Biochemist: How does our starting antibody Fv sit on its target, a carboxymuconolactone decarboxylase-like domain-containing protein from Actinomycetota?

The target is: MDSERRERGLRVLGEVYAADLGITGDKDPYQEITVDHLFADVWTRPGLSIAERRMLVIGVVAALGRADLAELQFSSALARNELTPEQVDEIVVHLTHYVGWPQGSAINDAAQRAIAGHRGDG

The starting design, numbered sequentially along each chain, is: VH: QVQLQESGPGLVKPSETLSLTCAVSGHVLSILDVLGWIRQPPGRGLEWIGSILGLINTNTNPSLKSRATISVDTSKNQFSLKLNSVTAADTAVYYCARGRLVLQGLNYWGQGTLVTVSS VL: DIQLTQSPSFLSASVGDRVTIICRASQGIDNYLAWYQQKPGKAPKLLIYAASNLRSGVPSRFSGSGSGTEFTLTISSLQPEDFATYYCQQGKKLPLTFGQGTKVEIK

Computed backbone of the complex, before any changes:
């Protein structure tokens, strides 16, 4: 294990989510690859910014119907000033027309919780 | 509104285990919660005991040398603290607290419960 | 672990004074800093999150600033209800750590 790679992965993970998620890279092989490869080497590639990569992830979790993961992504984007509350609303409007209204409704609820949390209301 | 309430014995004998539970109402525990235990010895500052992040990622203060165990029971919407092998130095007001993972702070606190470690 | 050191540890001030409390971190924590107010016999109350964001319901005389390693809590015009102990707390890296506190008392 390359300790410099581990340290980089943990740093980038914290930057991407604007939070410490309590992930160490030691729990199991999946977590190890997540930290040492996904965050250390993929999220760090210069071709797309963190914000651009996040938009891709939001689309994916919306399509999967994972409102909890969408709320996390919106919350991190708001905290990093990648998105304004208005832009979060626009993302929901746009994605609803691709993922369907039942999933769009769940993603909208997640978005409103993230906006409320960002304002200190949640 | 979100409310947190500590419960457990206020008096614990030395060498025994301190056990506290925090009941959460007005909010369903989720992966976005930081669920923490904080203590404050009389007349002293705040010390973080530990927290659960994402409902599964548990971390405790190294100063407690693995004596602290924190757990969550989502079916009861509660989380708990066990502190083993207590001494008089563990006498403190114990708070449970909740933060939103990205908020960068603990925005709801219980009222605190004094736990005295005495023979 | 990330250590937080508050300055001053104790402060005597009059109603109407401008009060400034500094929190210094042992390493960079970006804007992952919160400020709490604690009155005797009560739980801490979150005032400021993410270094500068005022929690809903907190009076506008409170403000926070700073990033990286140095942060400031300012009370623009001290009121009688503001006599309390103030703590900073970092959320960048576990374990969560608090400053040692700043007690603000009546001069």
């Amino acid at each position: 294990m390359d300790s410099e790679r581990r340290e980089r992965g943990l740093r980038v993970l914290g930057e991407v989510y604007a939070a410490d998620l309590g992930i160490t890279g030691d729990k199991d092989p999946y977590q190890e690859i997540t930290v040492d490869h996904l965050f250390a080497d993929v999220w760090t590639r210069p071709g797309l910014s963190i914000a651009e990569r996040r938009m891709l992830v939001i689309g994916v979790v919306a399509a999967l119907g994972r409102a909890d993961l969408a709320e996390l992504q919106f919350s991190s984007a708001l905290a990093r000033n990648e998105l304004t509350p208005e832009q979060v609303d626009e993302i929901v409007v746009h994605l609803t027309h691709y993922v369907g209204w039942p999933q769009g409704s769940a993603i909208n609820d997640a978005a409103q919780r993230a906006i409320a949390g960002h304002r200190g209301d949640g | 509104q979100v409310q947190l309430q500590e419960s457990g014995p206020g008096l614990v004998k030395p060498s025994e285990t301190l056990s506290l539970t925090c009941a959460v109402s007005g909010h369903v525990l989720s992966i976005l919660d930081v669920l923490g235990w904080i203590r404050q010895p009389p007349g002293r500052g705040l010390e973080w005991i530990g927290s659960i992040l994402g409902l599964i990622n548990t971390n405790t203060n190294p100063s407690l040398k693995s004596r602290a165990t924190i757990s969550v029971d989502t079916s009861k919407n509660q989380f708990s603290l066990k502190l083993n092998s207590v001494t008089a130095a563990d006498t403190a007001v114990y708070y449970c607290a909740r933060g939103r993972l990205v908020l960068q702070g603990l925005n709801y606190w219980g009222q605190g419960t004094l736990v005295t470690v005495s023979s | 672990d990330i250590q937080l050191t508050q300055s001053p540890s104790f402060l005597s001030a009059s109603v109407g004074d401008r009060v400034t409390i500094i929190c210094r971190a042992s390493q960079g924590i970006d804007n992952y800093l919160a400020w709490y107010q604690q009155k005797p016999g009560k739980a801490p109350k979150l005032l400021i999150y993410a270094a500068s964001n005022l929690r809903s319901g907190v009076p506008s005389r409170f403000s926070g600033s700073g990033s990286g390693t140095e942060f400031t809590l300012t009370i623009s015009s001290l009121q009688p209800e503001d006599f309390a102990t103030y703590y900073c707390q970092q959320g960048k890296k576990l374990p969560l750590t608090f400053g040692q506190g700043t007690k603000v008392e009546i001069k």

Structural biologist: Every structure and outcome here is computed, with no laboratory measurement. In CDR-H3, heavy-chain R100 forms a salt bridge with target E71, while heavy-chain L101 and V102 rest against target L21 and S75/S76, respectively. Light-chain Y49 holds the backbone of the target's C-terminal end.

Biochemist: Is heavy-chain R98S plus Q104M favourable or unfavourable?

Structural biologist: Strongly unfavourable, as predicted. The original side chains hydrogen-bond to the target backbone at G122 and A18, respectively. Serine may be too short and methionine cannot donate that bond, but the variant has no reliable pose to check.

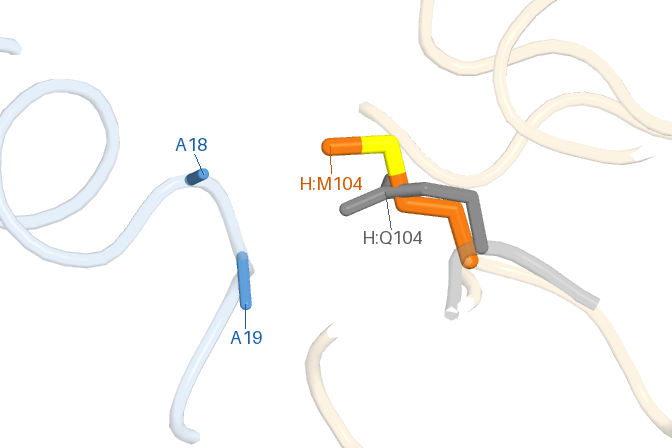
Heavy-chain Q104M overlaid on the earlier pose near target A18 and A19, with the old side chain gray, the new orange and the target blue. In every panel, a dashed line is a polar contact in that particular model; the text follows the consensus of the predictions, so the two can differ.

Biochemist: Does heavy-chain L103I with light-chain S56A improve on the baseline?

Structural biologist: No, it's predicted to be on par. Heavy-chain L103 only grazes target G117 and G120, and isoleucine makes no lasting contact. Light-chain position 56 brushes the target's tail either way, so there seems little to lose.

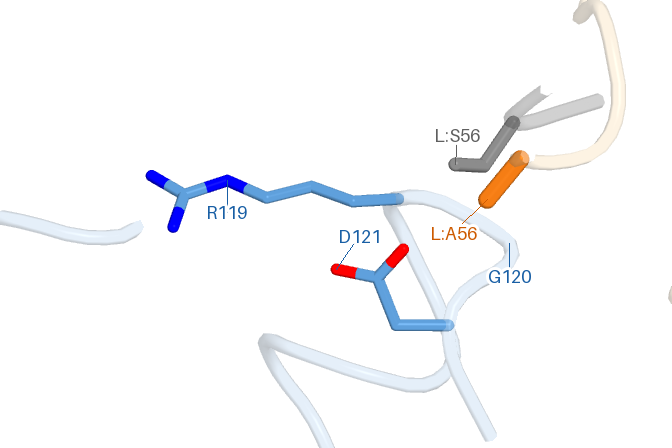
Light-chain S56A near target R119, G120 and D121.

Biochemist: Does the heavy-chain N57D and R100K variant bind less well?

Structural biologist: Yes, far less well in the prediction, with no dependable placement. Heavy-chain N57 originally bonds to target L21's backbone, and heavy-chain R100 engages target E71, S75 and G117. Aspartate lacks asparagine's donor, and lysine keeps the charge without arginine's broad bonding group; either could matter.

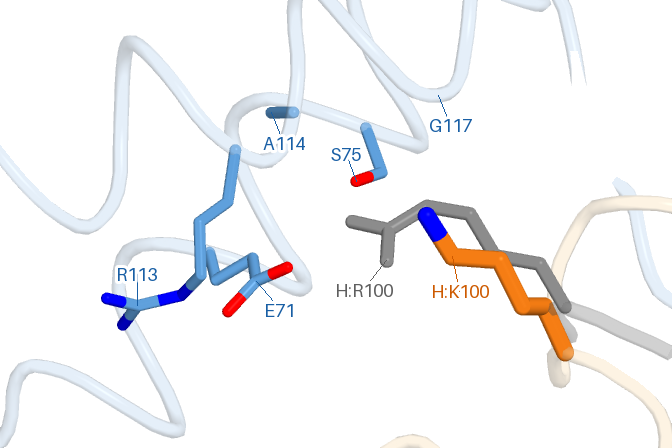
Heavy-chain R100K near target E71, S75 and G117.

Biochemist: How would you label heavy-chain R98N plus L103T: beneficial, detrimental or neutral?

Structural biologist: Severely detrimental to predicted binding, leaving the pose uncertain. Asparagine may not reach target G122 as arginine does, though making the lightly engaged leucine polar could also contribute.

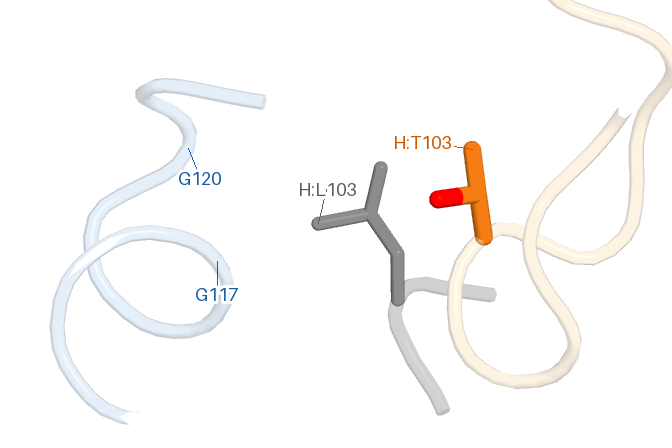
Heavy-chain L103T near target G117 and G120.

Biochemist: Is binding up, down or flat after heavy-chain I31F and R100S?

Structural biologist: Sharply down in the model, without a trustworthy pose. Phenylalanine might crowd target D68, where isoleucine sits, and serine presumably cannot replace arginine's bonds to target E71 and S75.

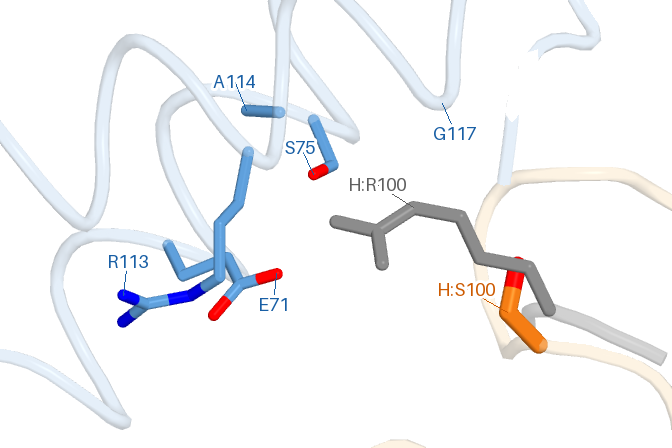
Heavy-chain R100S near target E71, S75 and G117.

Biochemist: Is heavy-chain L101D with Y108R favourable?

Structural biologist: It's predicted to be very unfavourable, and its placement is unresolved. Heavy-chain L101 meets target L21, a hydrophobic partner that probably suits aspartate poorly. Heavy-chain Y108 only skims target D121, but its edit cannot be excluded as a cause.

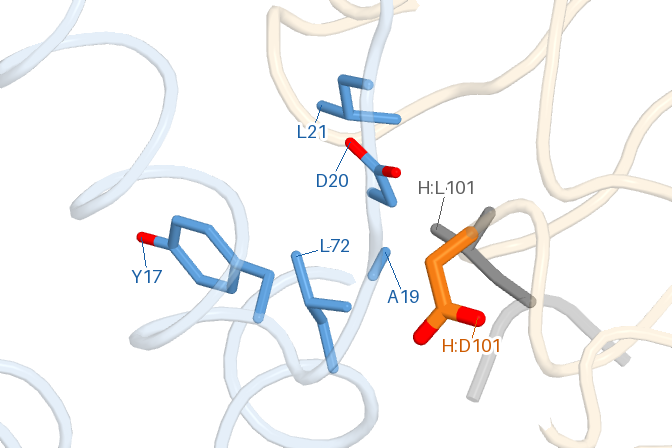
Heavy-chain L101D near target Y17, D20, L21 and L72.

Biochemist: Is heavy-chain V102F plus Y108F an improvement?

Structural biologist: No, it's a predicted step backward. Valine fits against the target helix at S75 and S76, where a ring may be too bulky. The other edit removes a hydroxyl, and no reliable structure distinguishes their effects.

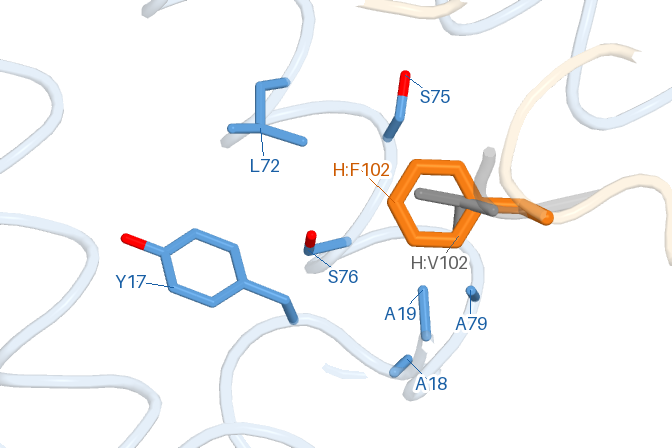
Heavy-chain V102F near target S75, S76 and A79.

Biochemist: Does the light-chain Y32D and S56I variant bind less well?

Structural biologist: No, about as well, by prediction. Light-chain position 32 loses contact with target A18, and light-chain Y49 loses its bond to target H118. The new isoleucine settles against target G120, perhaps compensating.

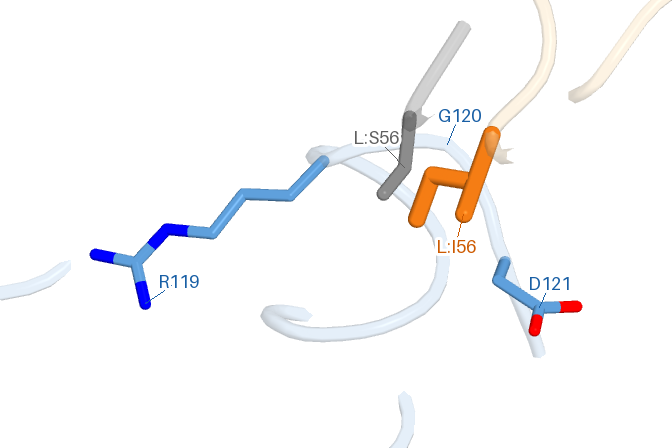
Light-chain S56I near target R119, G120 and D121.

Biochemist: Which label fits heavy-chain N59H with light-chain Y32F?

Structural biologist: Neutral, as modelled. Histidine turns a glancing contact with target G22 into packing and a backbone hydrogen bond, while phenylalanine gives up tyrosine's contact with target A18. These may cancel. The starting design remains the baseline.

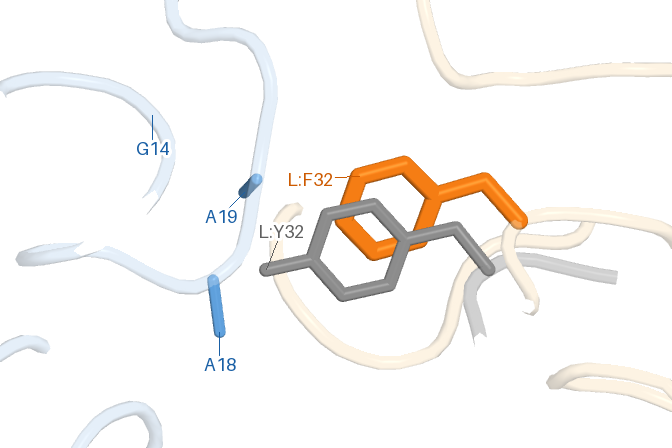
Light-chain Y32F near target G14, A18 and A19.

Biochemist: Up, down or flat after heavy-chain Q104K and light-chain D30S?

Structural biologist: Predicted binding is down, with an uncertain pose. Light-chain D30 has no stable target contact, so disturbing glutamine's bond to the backbone of target A18 is a plausible, unproven explanation.

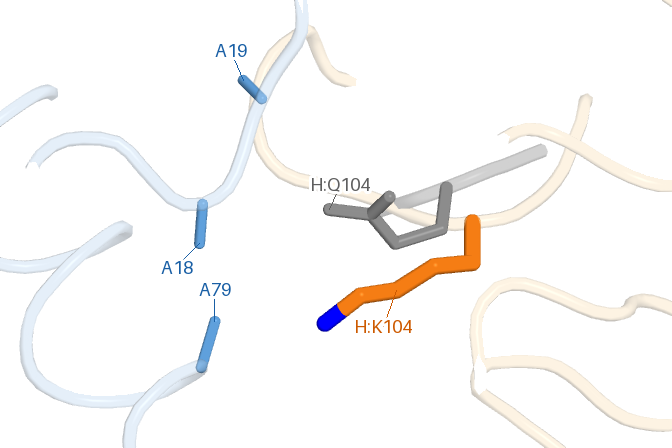
Heavy-chain Q104K near target A18, A19 and A79.

Biochemist: Is heavy-chain N59H plus G105R favourable or unfavourable?

Structural biologist: Strongly favourable in the prediction, and it becomes the baseline. Histidine again bonds to target G22, and arginine reaches target G117's backbone where glycine had no lasting contact. Arginine's donors may suit exposed carbonyls near a helix end, though no variant isolates that edit.

The interface also shifts. Heavy-chain L103 gains a backbone bond to target A18 and packing against target A79. Heavy-chain R100 gives up its salt bridge and takes over the bond to target G122 from heavy-chain R98, while heavy-chain L53 leaves target L21.

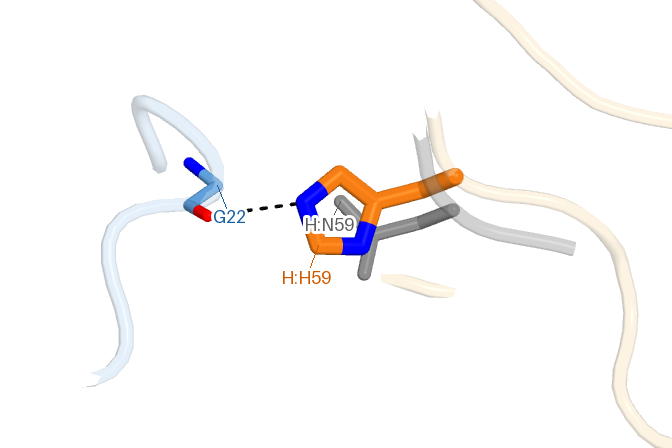
Heavy-chain N59H near target G22.

Biochemist: Does heavy-chain L101V with L103D improve on that baseline?

Structural biologist: No, it's a large predicted step backward. Valine still touches target L21, but aspartate loses leucine's packing against target A79 and its backbone bond to target A18. Heavy-chain V102 also leaves target S76. Charge may unsettle this loop, although shortening heavy-chain L101 could contribute.

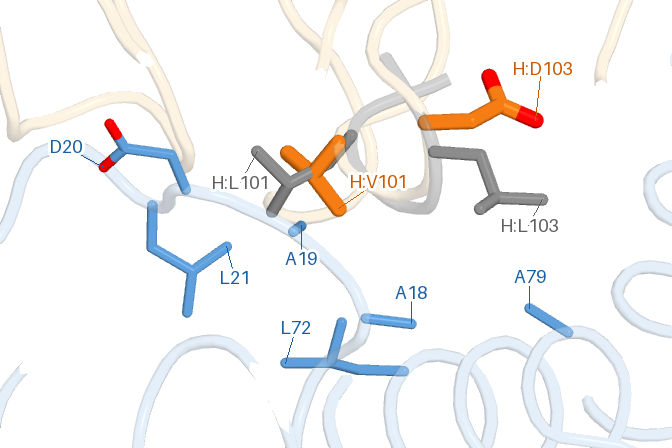
Heavy-chain L101V and L103D near target A18, L21 and A79.

Biochemist: Does heavy-chain L32R with light-chain Y49I bind less well?

Structural biologist: Yes, less well in the model. Arginine gains a salt bridge to target E71, but loses leucine's contact with target L72 and approaches the target's positive R113. Isoleucine loses tyrosine's bonds to the target backbone at H118 and G120. These costs may outweigh the new bonds here and elsewhere.

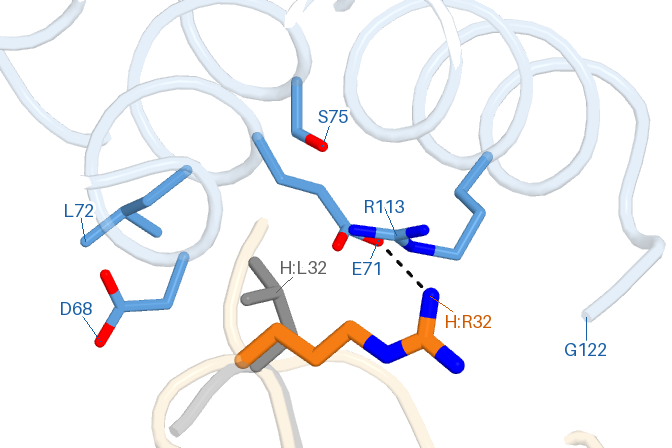
Heavy-chain L32R near target E71, L72 and R113.

Biochemist: Beneficial, detrimental or neutral: heavy-chain L32A with light-chain Y49F?

Structural biologist: Beneficial for predicted binding, and both edits are kept. Alanine touches target E71 but no longer L72. Phenylalanine loses tyrosine's hydrogen bonds and lies against target G122, so those old contacts appear dispensable. Heavy-chain R100 and R105 gain bonds to the target backbone at R113 and G122, respectively, and heavy-chain L53 returns to target L21. The smaller side chains may allow a closer fit, but their effects are inseparable.

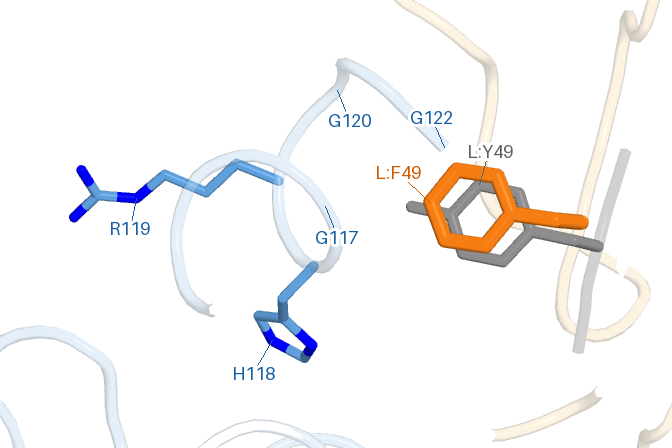
Light-chain Y49F near target H118, G120 and G122.

Biochemist: Which design is best overall, and what does this target want?

Structural biologist: The best carries heavy-chain L32A, N59H and G105R with light-chain Y49F. Its interface is confidently modelled, and its predicted binding is far better than at the start.

Its sequence is: VH: QVQLQESGPGLVKPSETLSLTCAVSGHVLSIADVLGWIRQPPGRGLEWIGSILGLINTHTNPSLKSRATISVDTSKNQFSLKLNSVTAADTAVYYCARGRLVLQRLNYWGQGTLVTVSS VL: DIQLTQSPSFLSASVGDRVTIICRASQGIDNYLAWYQQKPGKAPKLLIFAASNLRSGVPSRFSGSGSGTEFTLTISSLQPEDFATYYCQQGKKLPLTFGQGTKVEIK

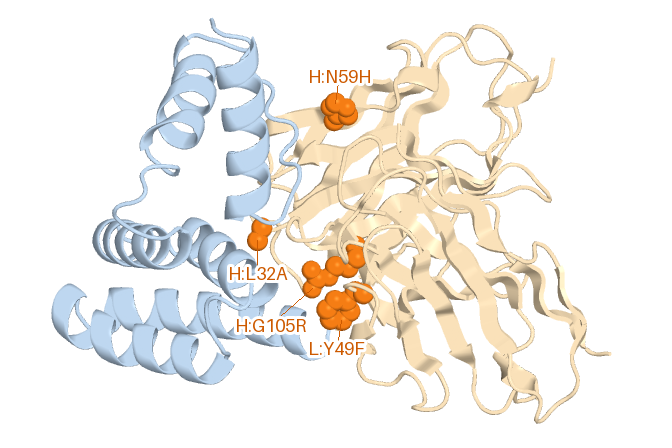
The final complex, with the target pale blue, the binder pale orange and side chains that differ from the start as orange spheres.

Structural biologist: The predictions favour hydrogen-bond donors facing the target's backbone: heavy-chain R100 and R105 at its C-terminal end, and heavy-chain N57 and Q104 along its loop at L21 and D20. They also favour aliphatic packing from heavy-chain L101, V102 and L103 against target L21, S75, S76 and A79, with a small residue at heavy-chain 32 paired with phenylalanine at light-chain 49.

They discourage replacing heavy-chain R98 or R100, acidic residues at heavy-chain 101 or 103, bulk at heavy-chain 102, and positive charge at heavy-chain 32. Each of these preferences is an inference, because the edits always come in pairs.